Redesigning a 71-residue minibinder against the flagellar assembly factor FliW

The target is FliW from Pseudomonadota, a protein that helps bacteria build the flagella they swim with. The binder is a minibinder of 71 residues. Every verdict on binding below comes from a computed estimate of the interface, and the structures are models too; nothing here is measured.

Target sequence: MQAMTQQTTTAPASQTISDNQGASMMSEPMHSDVSHKDGATLTFNTRFGTVELREDRLLEFPQGLFGFRECTQFGLAKLPSVEGSPLLLLQCVNQPSIAFLVADPSQLGVDITKDDISEALAETSMSASDTQFLTILTLYDQGDSYYLTANLKAPVLINSANRTGQQFIFSNKSYSTQHKL

Starting design: MARRKSLREYARDLLEYLRRELRERGLRFRPGSPAVYDPAEGLGYDPDDREDFEEYYRRAFEEFFESSIER

Predicted complex (target, then binder):
Amino acid sequence: MQAMTQQTTTAPASQTISDNQGASMMSEPMHSDVSHKDGATLTFNTRFGTVELREDRLLEFPQGLFGFRECTQFGLAKLPSVEGSPLLLLQCVNQPSIAFLVADPSQLGVDITKDDISEALAETSMSASDTQFLTILTLYDQGDSYYLTANLKAPVLINSANRTGQQFIFSNKSYSTQHKL
Amino acid sequence: MARRKSLREYARDLLEYLRRELRERGLRFRPGSPAVYDPAEGLGYDPDDREDFEEYYRRAFEEFFESSIER
Repeated sequence: MQAMTQQTTTAPASQTISDNQGASMMSEPMHSDVSHKDGATLTFNTRFGTVELREDRLLEFPQGLFGFRECTQFGLAKLPSVEGSPLLLLQCVNQPSIAFLVADPSQLGVDITKDDISEALAETSMSASDTQFLTILTLYDQGDSYYLTANLKAPVLINSANRTGQQFIFSNKSYSTQHKL
Repeated sequence: MARRKSLREYARDLLEYLRRELRERGLRFRPGSPAVYDPAEGLGYDPDDREDFEEYYRRAFEEFFESSIER
């Protein structure tokens, strides 16, 4: 997935917030309206198609991603254009033109050692049962051919217990940022 | 049960979709450029050097955006 900055002069894709509102007054103001928004979705028209994210499943990245420190809110979505794919989108909510192509490394046929996984968990104070590793991928168009690379050196770690995420850099120097798949 | 596609087949399908989307707007990927880009790839940086790493990512992303798509 190609991520774009807000430095483009064309208007970035904006998060659209609703449109119509009922004109009638509600007879009872409800403090529990937050809980009734479980089904609320955000919709993004992206280069990958229409992406929908559930507001109650958004992920907080307090430190963003490397190079994208202001991208502090993401959602994880299936590719709308490629059904059944193990390829996913990590879609930025703050800057809707930015999204990353990711996959669970177990779907990639790559070797990440248990020691390196343990290192990441220990350094981030996360438990294995709460952690989803995601590998950022790059897709190259070479005209008559194509290929895909994986950044094995710097995965994204998602903590399902508190719905946060961060990017981690393995200390193991044998991992490539452009491992060819 | 549906036959599972390989990862390579899914990547081809995605690229064909992206090519078609650009073509409908009179655009194409510049040959040899990434269609989907992680700025950390291929540019010879040390990810353990946080200051250099941040500057590298920012610059690479800006160059990618301006250079990867053409009419």

In its modelled pose, the starting design meets the target with two helices and the long loop between them. On the first helix, the binder's Leu7, Ala11, Leu14 and Leu15 lie against a greasy patch of the target that includes Leu87, Leu101, Leu139 and Leu148, while Tyr10 covers the target's loop from Val82 to Pro86 and Arg19 forms a salt bridge with Asp141. In the loop, the binder's Ala35 and Val36 pair backbone to backbone with the target's Leu139, extending its strand. The second helix brings Phe53, Tyr57 and Phe61 to the target's Phe66, Gly67 and Phe68, and Glu54 to Arg69. Each round below introduces mutations into the parent sequence, the best design so far, and a round replaces the parent only if it comes out ahead.

Round 1 combines A11D, F61W and F65N. In the parent sequence, Ala11 packs on the target's Leu148, Phe61 packs on Phe68, and Phe65 has no steady partner. The triple mutant is expected to reduce affinity severely, and the model no longer places the binder with confidence, so no new contacts can be read. A likely contributor is Asp11, which sets a negative charge against greasy Leu148, though the three changes are not separated.

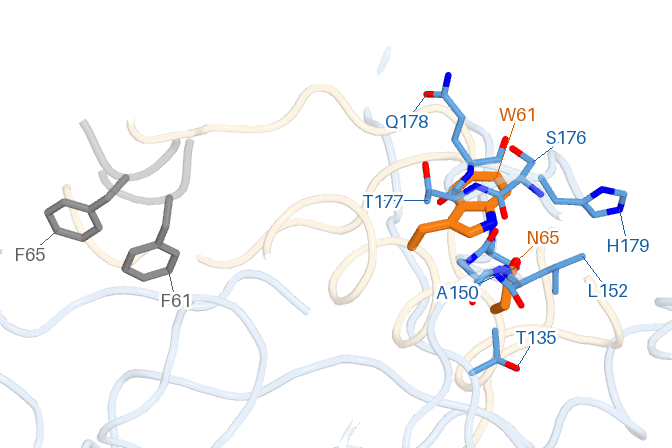
Close-up of F61W and F65N, with the variant laid onto the earlier design's pose; old side chains are gray, new ones orange, and target residues, including Asn151, Lys153 and Thr177, blue. Dashes in these pictures mark polar contacts in a single prediction; only those that persist from model to model count as bonds in the text.

Round 2 pairs R19K with P39M. Arg19 holds the target's Asp141 in a salt bridge and also hydrogen-bonds to the backbone of Gly143; Pro39 rests on Phe68. The pair comes out behind in the prediction, again without a dependable pose. Lysine keeps the positive charge, so if this position matters to the result, charge alone may not replace what arginine does.

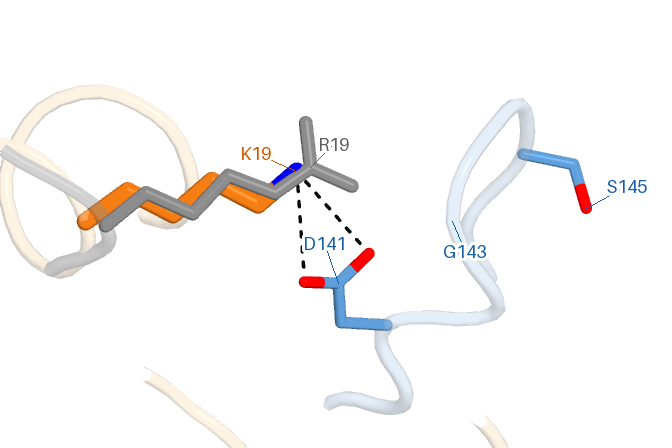
Close-up of R19K, with the target's Asp141, Gly143 and Ser145.

Round 3 brings together R19L, V36H and E41H. Besides the Arg19 contacts, this touches Val36, which packs on the target's Phe48, Leu101 and Leu139 while its backbone pairs with Leu139, and Glu41, which hydrogen-bonds to Thr138, Tyr140 and Thr149. Computed binding goes down, and the new side chains cannot be placed reliably. Leucine cannot form a salt bridge with Asp141, and histidine is more polar than the valine it replaces in a greasy pocket; either could contribute.

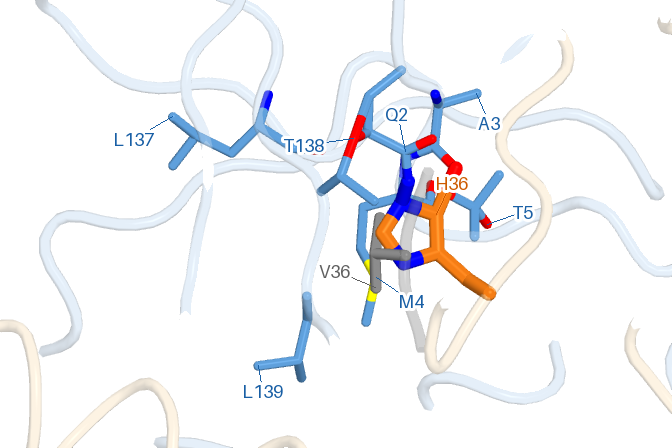
Close-up of V36H, with the target's Leu137, Thr138 and Leu139 among the residues drawn.

Round 4 tests D13F with Y17L, both on the first helix. Asp13 packs on the target's Val82. Tyr17 packs on Phe48 and Ser81, and its side chain hydrogen-bonds to the backbone of Gly49. The double mutant is predicted to bind less well than the parent sequence, and its pose is uncertain. Leucine has no hydroxyl with which to keep the Gly49 bond, which may explain part of the loss.

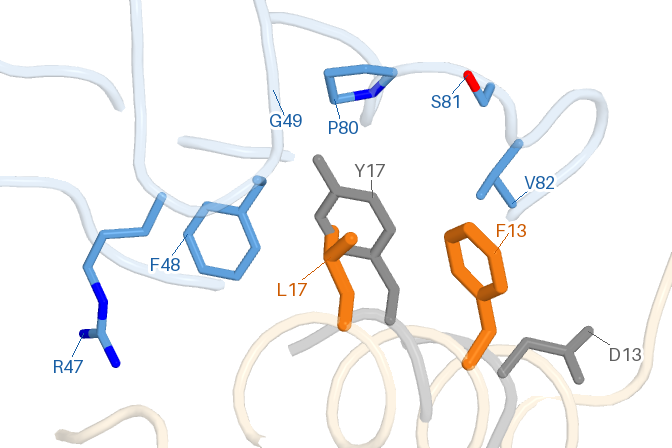
Close-up of Y17L and D13F, with the target's Phe48, Gly49, Ser81 and Val82 among the residues drawn.

Round 5 moves to the loop with A35H and D38E. Ala35 sits against the target's Leu139 and makes backbone hydrogen bonds to Leu139 and Arg47; Asp38 packs on Ile136, bonds to Thr138 through its backbone, and hydrogen-bonds to Asn151. The modelled affinity drops, with no trustworthy placement for either new residue. Both replacements are larger than the originals, so crowding along the paired strand is a plausible cause.

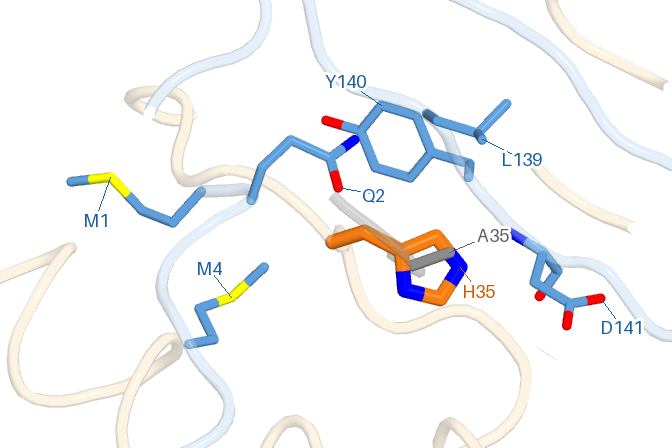
Close-up of A35H, with the target's Leu139, Tyr140 and Asp141 among the residues drawn.

Round 6 joins A11L, V36E and F53Y. Ala11 and Val36 keep the contacts already described, and Phe53 packs on the target's Phe66 and Ile169. This combination, too, is expected to reduce affinity, and the model offers no firm pose. Glu36 would put a charge among Phe48, Leu101 and Leu139, which is probably unfavorable, but the effects of Leu11 and Tyr53 cannot be told apart from it.

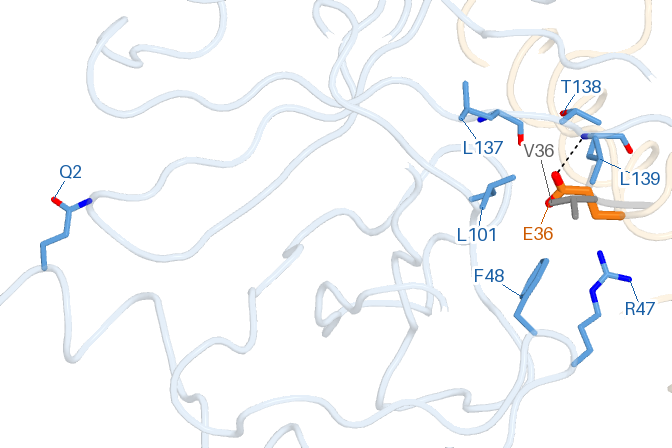
Close-up of V36E, with the target's Phe48, Leu101 and Leu139 among the residues drawn.

Round 7 makes two trims, E41S and E54D. Glu41 reaches the target's Thr138, Tyr140 and Thr149 and packs on Thr177 and Gln178; Glu54 forms a salt bridge with Arg69. This time the mutant comes out ahead in the prediction, by a plain margin, and becomes the parent sequence. Ser41 now packs on Thr177 and bonds to Gln178 through its backbone, while Asp54 keeps the salt bridge. Elsewhere Tyr17 loses its bond to Gly49 and Phe53 its contact with Ile169, so the contact list does not explain the gain, nor say which mutation earns it.

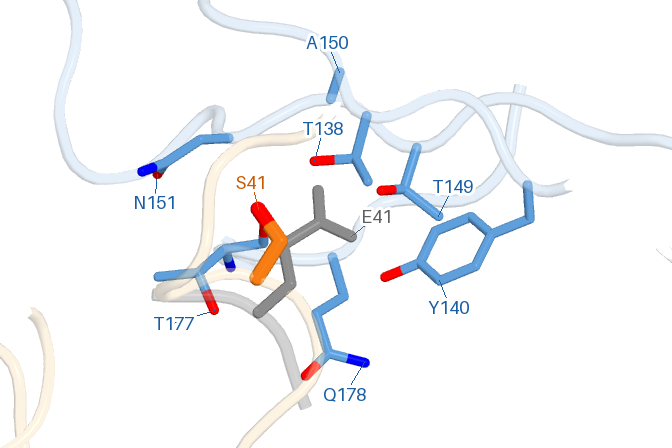
Close-up of E41S, with the target's Thr138, Tyr140, Thr177 and Gln178 among the residues drawn.

Round 8 adds L18K and P31L to the new parent sequence. Leu18 packs on the target's Phe48, and Pro31 only grazes Asp141. Computed binding falls sharply, and the pose is lost. Lysine exchanges a greasy contact with Phe48 for a positive charge, close to the target's own Arg47, and that may well be costly; what Leu31 adds is unknown.

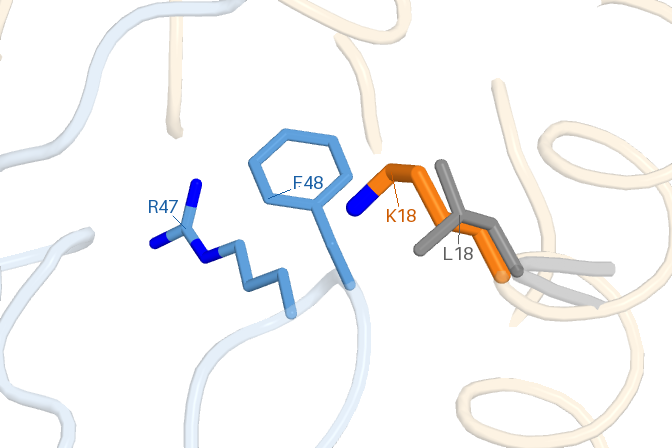
Close-up of L18K, with the target's Arg47 and Phe48.

Round 9 alters three positions on the first helix: L7D, R12Y and Y17F. Leu7 packs on the target's Leu87, Leu108 and Leu148, Arg12 on Tyr146, and Tyr17 on Phe48 and Ser81. The prediction puts the triple mutant far behind its parent, with no reliable interface to inspect. Asp7 is the change that looks hardest to accommodate, since it turns a charge toward three leucines.

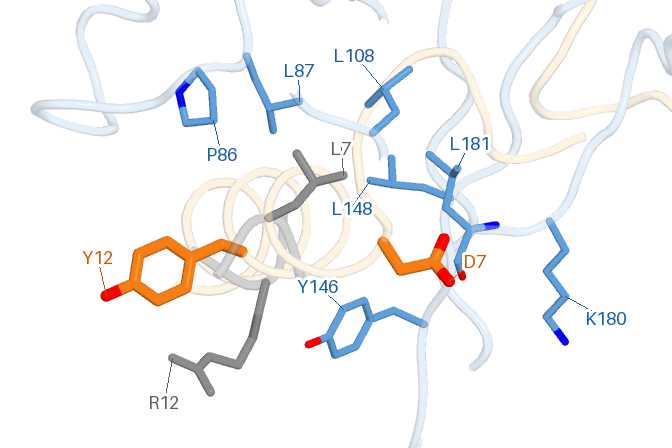
Close-up of L7D and R12Y, with the variant laid onto the earlier design's pose and the target's Leu87, Leu108, Tyr146 and Leu148 among the residues drawn.

Round 10 gathers Y10K, D48Q and F61L. Tyr10 covers the target's Val82, Gly84, Ser85 and Pro86, and its side chain hydrogen-bonds to the backbone of Gly84; Asp48 forms a salt bridge with Lys173; Phe61 packs on Phe68. A large loss of affinity is predicted, and no pose can be trusted. The mutations remove two aromatic rings and one charge pair at once, so the loss cannot be assigned to any one of them.

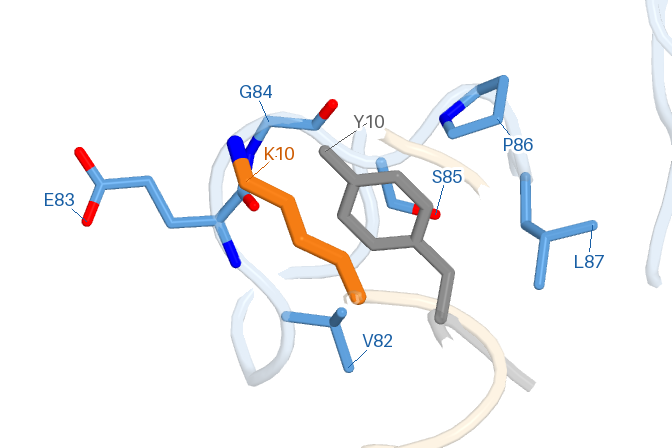
Close-up of Y10K, with the variant laid onto the earlier design's pose and the target's Val82, Gly84, Ser85 and Pro86 among the residues drawn.

Round 11 returns to Arg19 with R19K, now beside L15V and Y57F. Leu15 packs on the target's Leu139, Asp141 and Tyr146, and Tyr57 lightly touches Gly67. The mutant is expected to bind much more weakly, and its contacts remain unresolved. Valine is shorter than leucine and probably fills less of the space by Leu139, while lysine again fails to rescue the position in mixed company.

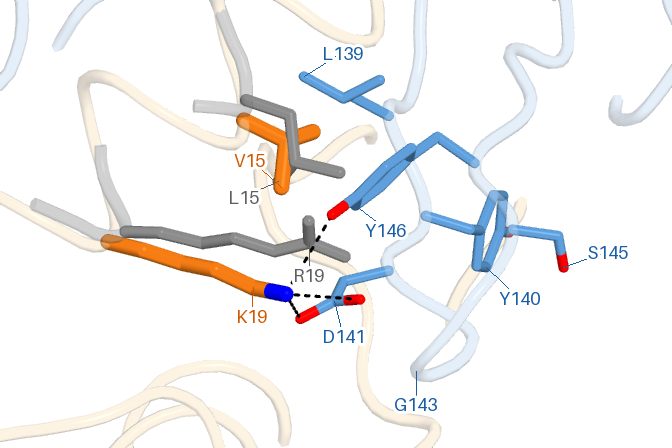
Close-up of L15V and R19K, with the target's Leu139, Asp141, Gly143 and Tyr146 among the residues drawn.

Round 12 is gentler, with A11G and V36I. Ala11 packs on the target's Leu148; Val36 sits among Phe48, Leu101 and Leu139. Even so, modelled binding is weaker than the parent's, though here the pose holds. Ile36 keeps every contact of Val36, whereas Gly11 makes only faint touches, and Ala35 and Pro39 lose contacts to Arg47 and Phe68. The missing methyl group at position 11 is one possible reason.

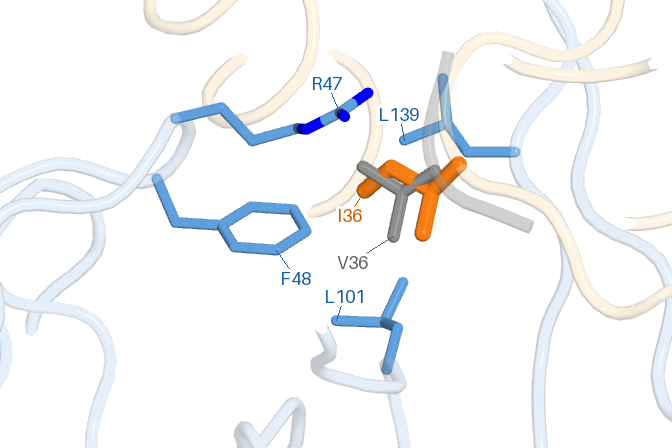
Close-up of V36I, with the target's Arg47, Phe48, Leu101 and Leu139.

Round 13 sets R8D, V36Q and Y45F together. Arg8 bonds to the target's Tyr146 through its backbone and to the backbone of Leu181 through its side chain, Val36 fills its greasy pocket, and Tyr45 has no steady contact. Predicted affinity drops steeply, and the complex is not confidently placed. Gln36 brings a polar group to a greasy site, and Asp8 reverses a charge; either could do harm.

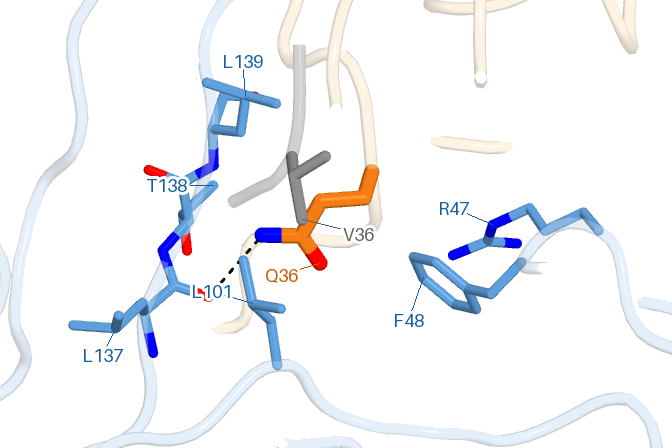
Close-up of V36Q, with the target's Phe48, Leu101 and Leu139 among the residues drawn.

Round 14 tries bulk near the target's Asp141, with R19W and F29Y. Arg19 forms its salt bridge there, and Phe29 packs on the same aspartate. The outcome is a heavy predicted loss, with no settled pose. Tryptophan carries no charge to answer Asp141, which is the simplest explanation, although Tyr29 changes at the same time.

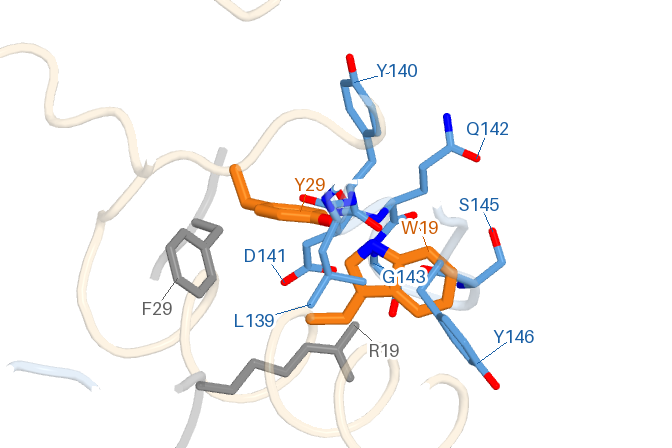
Close-up of F29Y and R19W, with the variant laid onto the earlier design's pose and the target's Tyr140, Asp141 and Gly143 among the residues drawn.

Round 15 combines R8F, F29V and V36E, replacing the Arg8, Phe29 and Val36 contacts described above. The triple mutant falls behind in the prediction, but its pose can be read. Phe8 keeps the backbone bond to the target's Tyr146 and packs on Leu181, while Val29 hardly reaches Asp141. Glu36 finds no steady partner, and nearby Asp38 loses its contacts with Ile136 and Thr138. A charged side chain seems ill-suited to the pocket that Val36 fills.

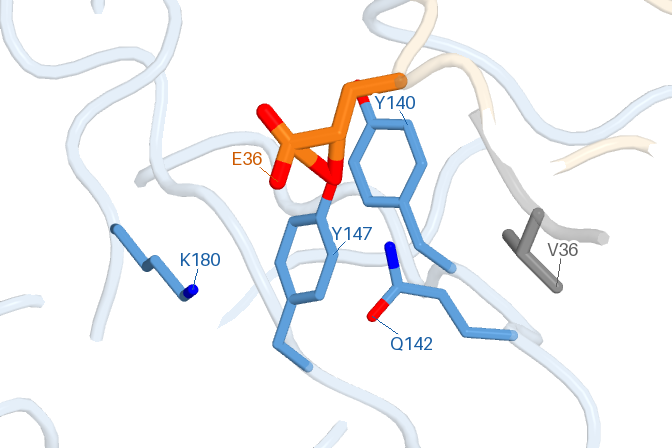
Close-up of V36E, with the old binder laid onto the new pose and the target's Tyr140, Gln142, Tyr147 and Lys180.

Round 16 swaps polar groups, with Y37H, S41Q and D54S. Tyr37 brushes the target's Thr138, Ser41 packs on Thr177, and Asp54 forms the salt bridge with Arg69. Computed affinity is essentially unchanged, so the parent sequence stays. Gln41 now hydrogen-bonds to Thr138, and Ser54 gives up the salt bridge but bonds to the backbone of Gly67. Gains and losses may simply cancel.

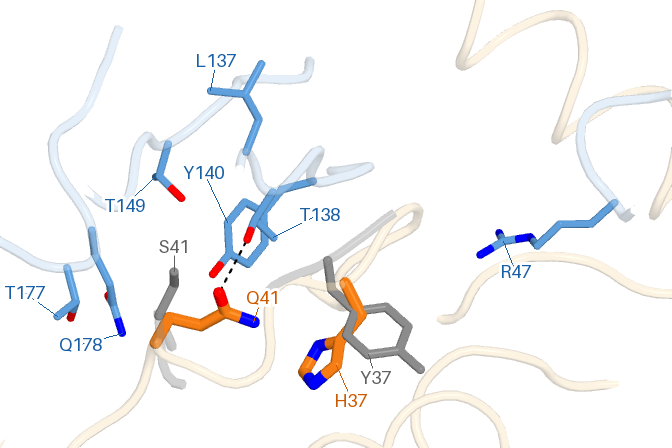
Close-up of S41Q and Y37H, with the target's Thr138, Tyr140, Thr177 and Gln178 among the residues drawn.

Round 17 introduces E21R, F61W and F64W. Glu21 barely meets the target's Arg47, Phe61 packs on Phe68 alone, and Phe64 has no steady contact. The combination is expected to enhance affinity by a large margin, and it becomes the parent sequence. Trp61 now reaches Phe68, Ser97, Ile98 and Phe100, Trp64 packs on Arg47, and Arg21 packs on Gly49. The larger aromatic surface of the two tryptophans is a likely reason, though the share of each mutation is unknown. Some contacts are lost, among them the backbone bond between Gly32 and Asp141.

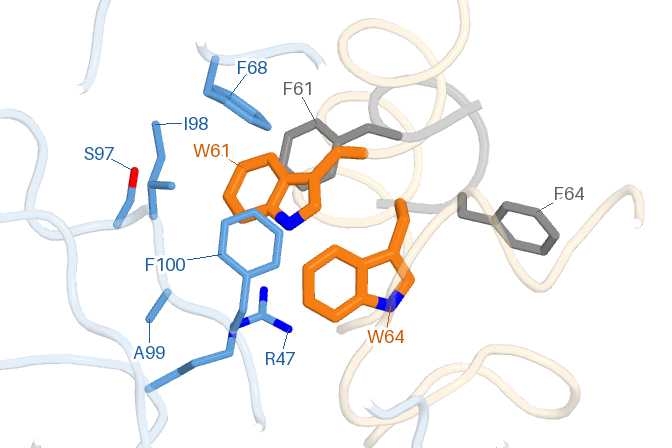
Close-up of F61W and F64W, with the target's Arg47, Phe68, Ser97, Ile98 and Phe100 among the residues drawn.

Round 18 places L14R and A35V in this new parent sequence. Leu14 packs on the target's Leu79, Leu101 and Leu139; Ala35 pairs with and packs on Leu139. Predicted binding collapses, and the pose goes with it. Arg14 would bury a charge among three leucines, a probable cause, while the effect of Val35 stays hidden behind it.

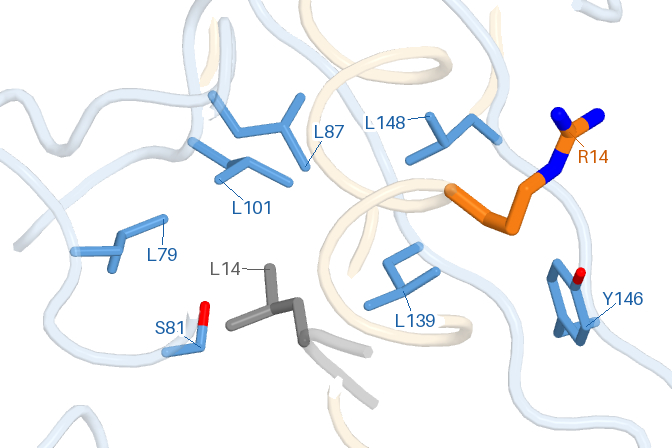
Close-up of L14R, with the variant laid onto the earlier design's pose and the target's Leu79, Leu101 and Leu139 among the residues drawn.

The best design overall is therefore the parent sequence set in round 17, which differs from the start by E21R, E41S, E54D, F61W and F64W and is predicted to bind far better.

Final design: MARRKSLREYARDLLEYLRRRLRERGLRFRPGSPAVYDPASGLGYDPDDREDFDEYYRRAWEEWFESSIER

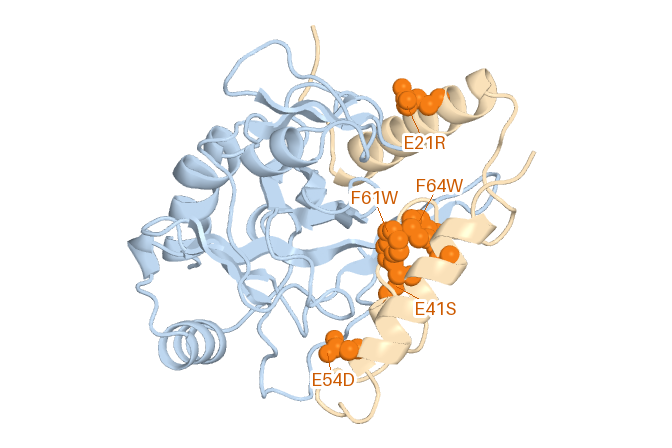
The whole final complex, with the target in pale blue, the binder in pale orange, and the side chains that differ from the start as orange spheres.

Taken together, the predictions favor a binder that meets this target with three kinds of surface. The first helix needs greasy side chains at Leu7, Leu14, Leu15 and Leu18, facing the target's leucines and Phe48; every round that puts a charge at one of these positions fares far worse, always in company with other mutations. Position 11 seems to want alanine: aspartate, leucine and glycine all appear in losing combinations. Tyr10 suits the Val82 to Pro86 loop, and Arg19 suits Asp141, since lysine, leucine and tryptophan each fall behind there, though never tested alone.

In the loop, small Ala35 and greasy Val36 pair with the target's Leu139. Histidine, glutamate and glutamine at position 36 all sit in losing rounds, and even isoleucine, which keeps the contacts, brings no predicted gain in its one pairing. Position 41 is more tolerant, with serine and glutamine faring about equally.

On the second helix, broad aromatic side chains appear to pay best. Trp61 covers Phe68, Ile98 and Phe100, and Trp64 lies on Arg47. Trp61 also features in the failed first round, so it is no guarantee when its partners are poor. An acidic residue at position 54 can pair with Arg69, yet serine there costs little in the one combination tried. What to avoid, above all, is a charge facing the greasy patch, or extra bulk where the binder's loop runs along the target's strand.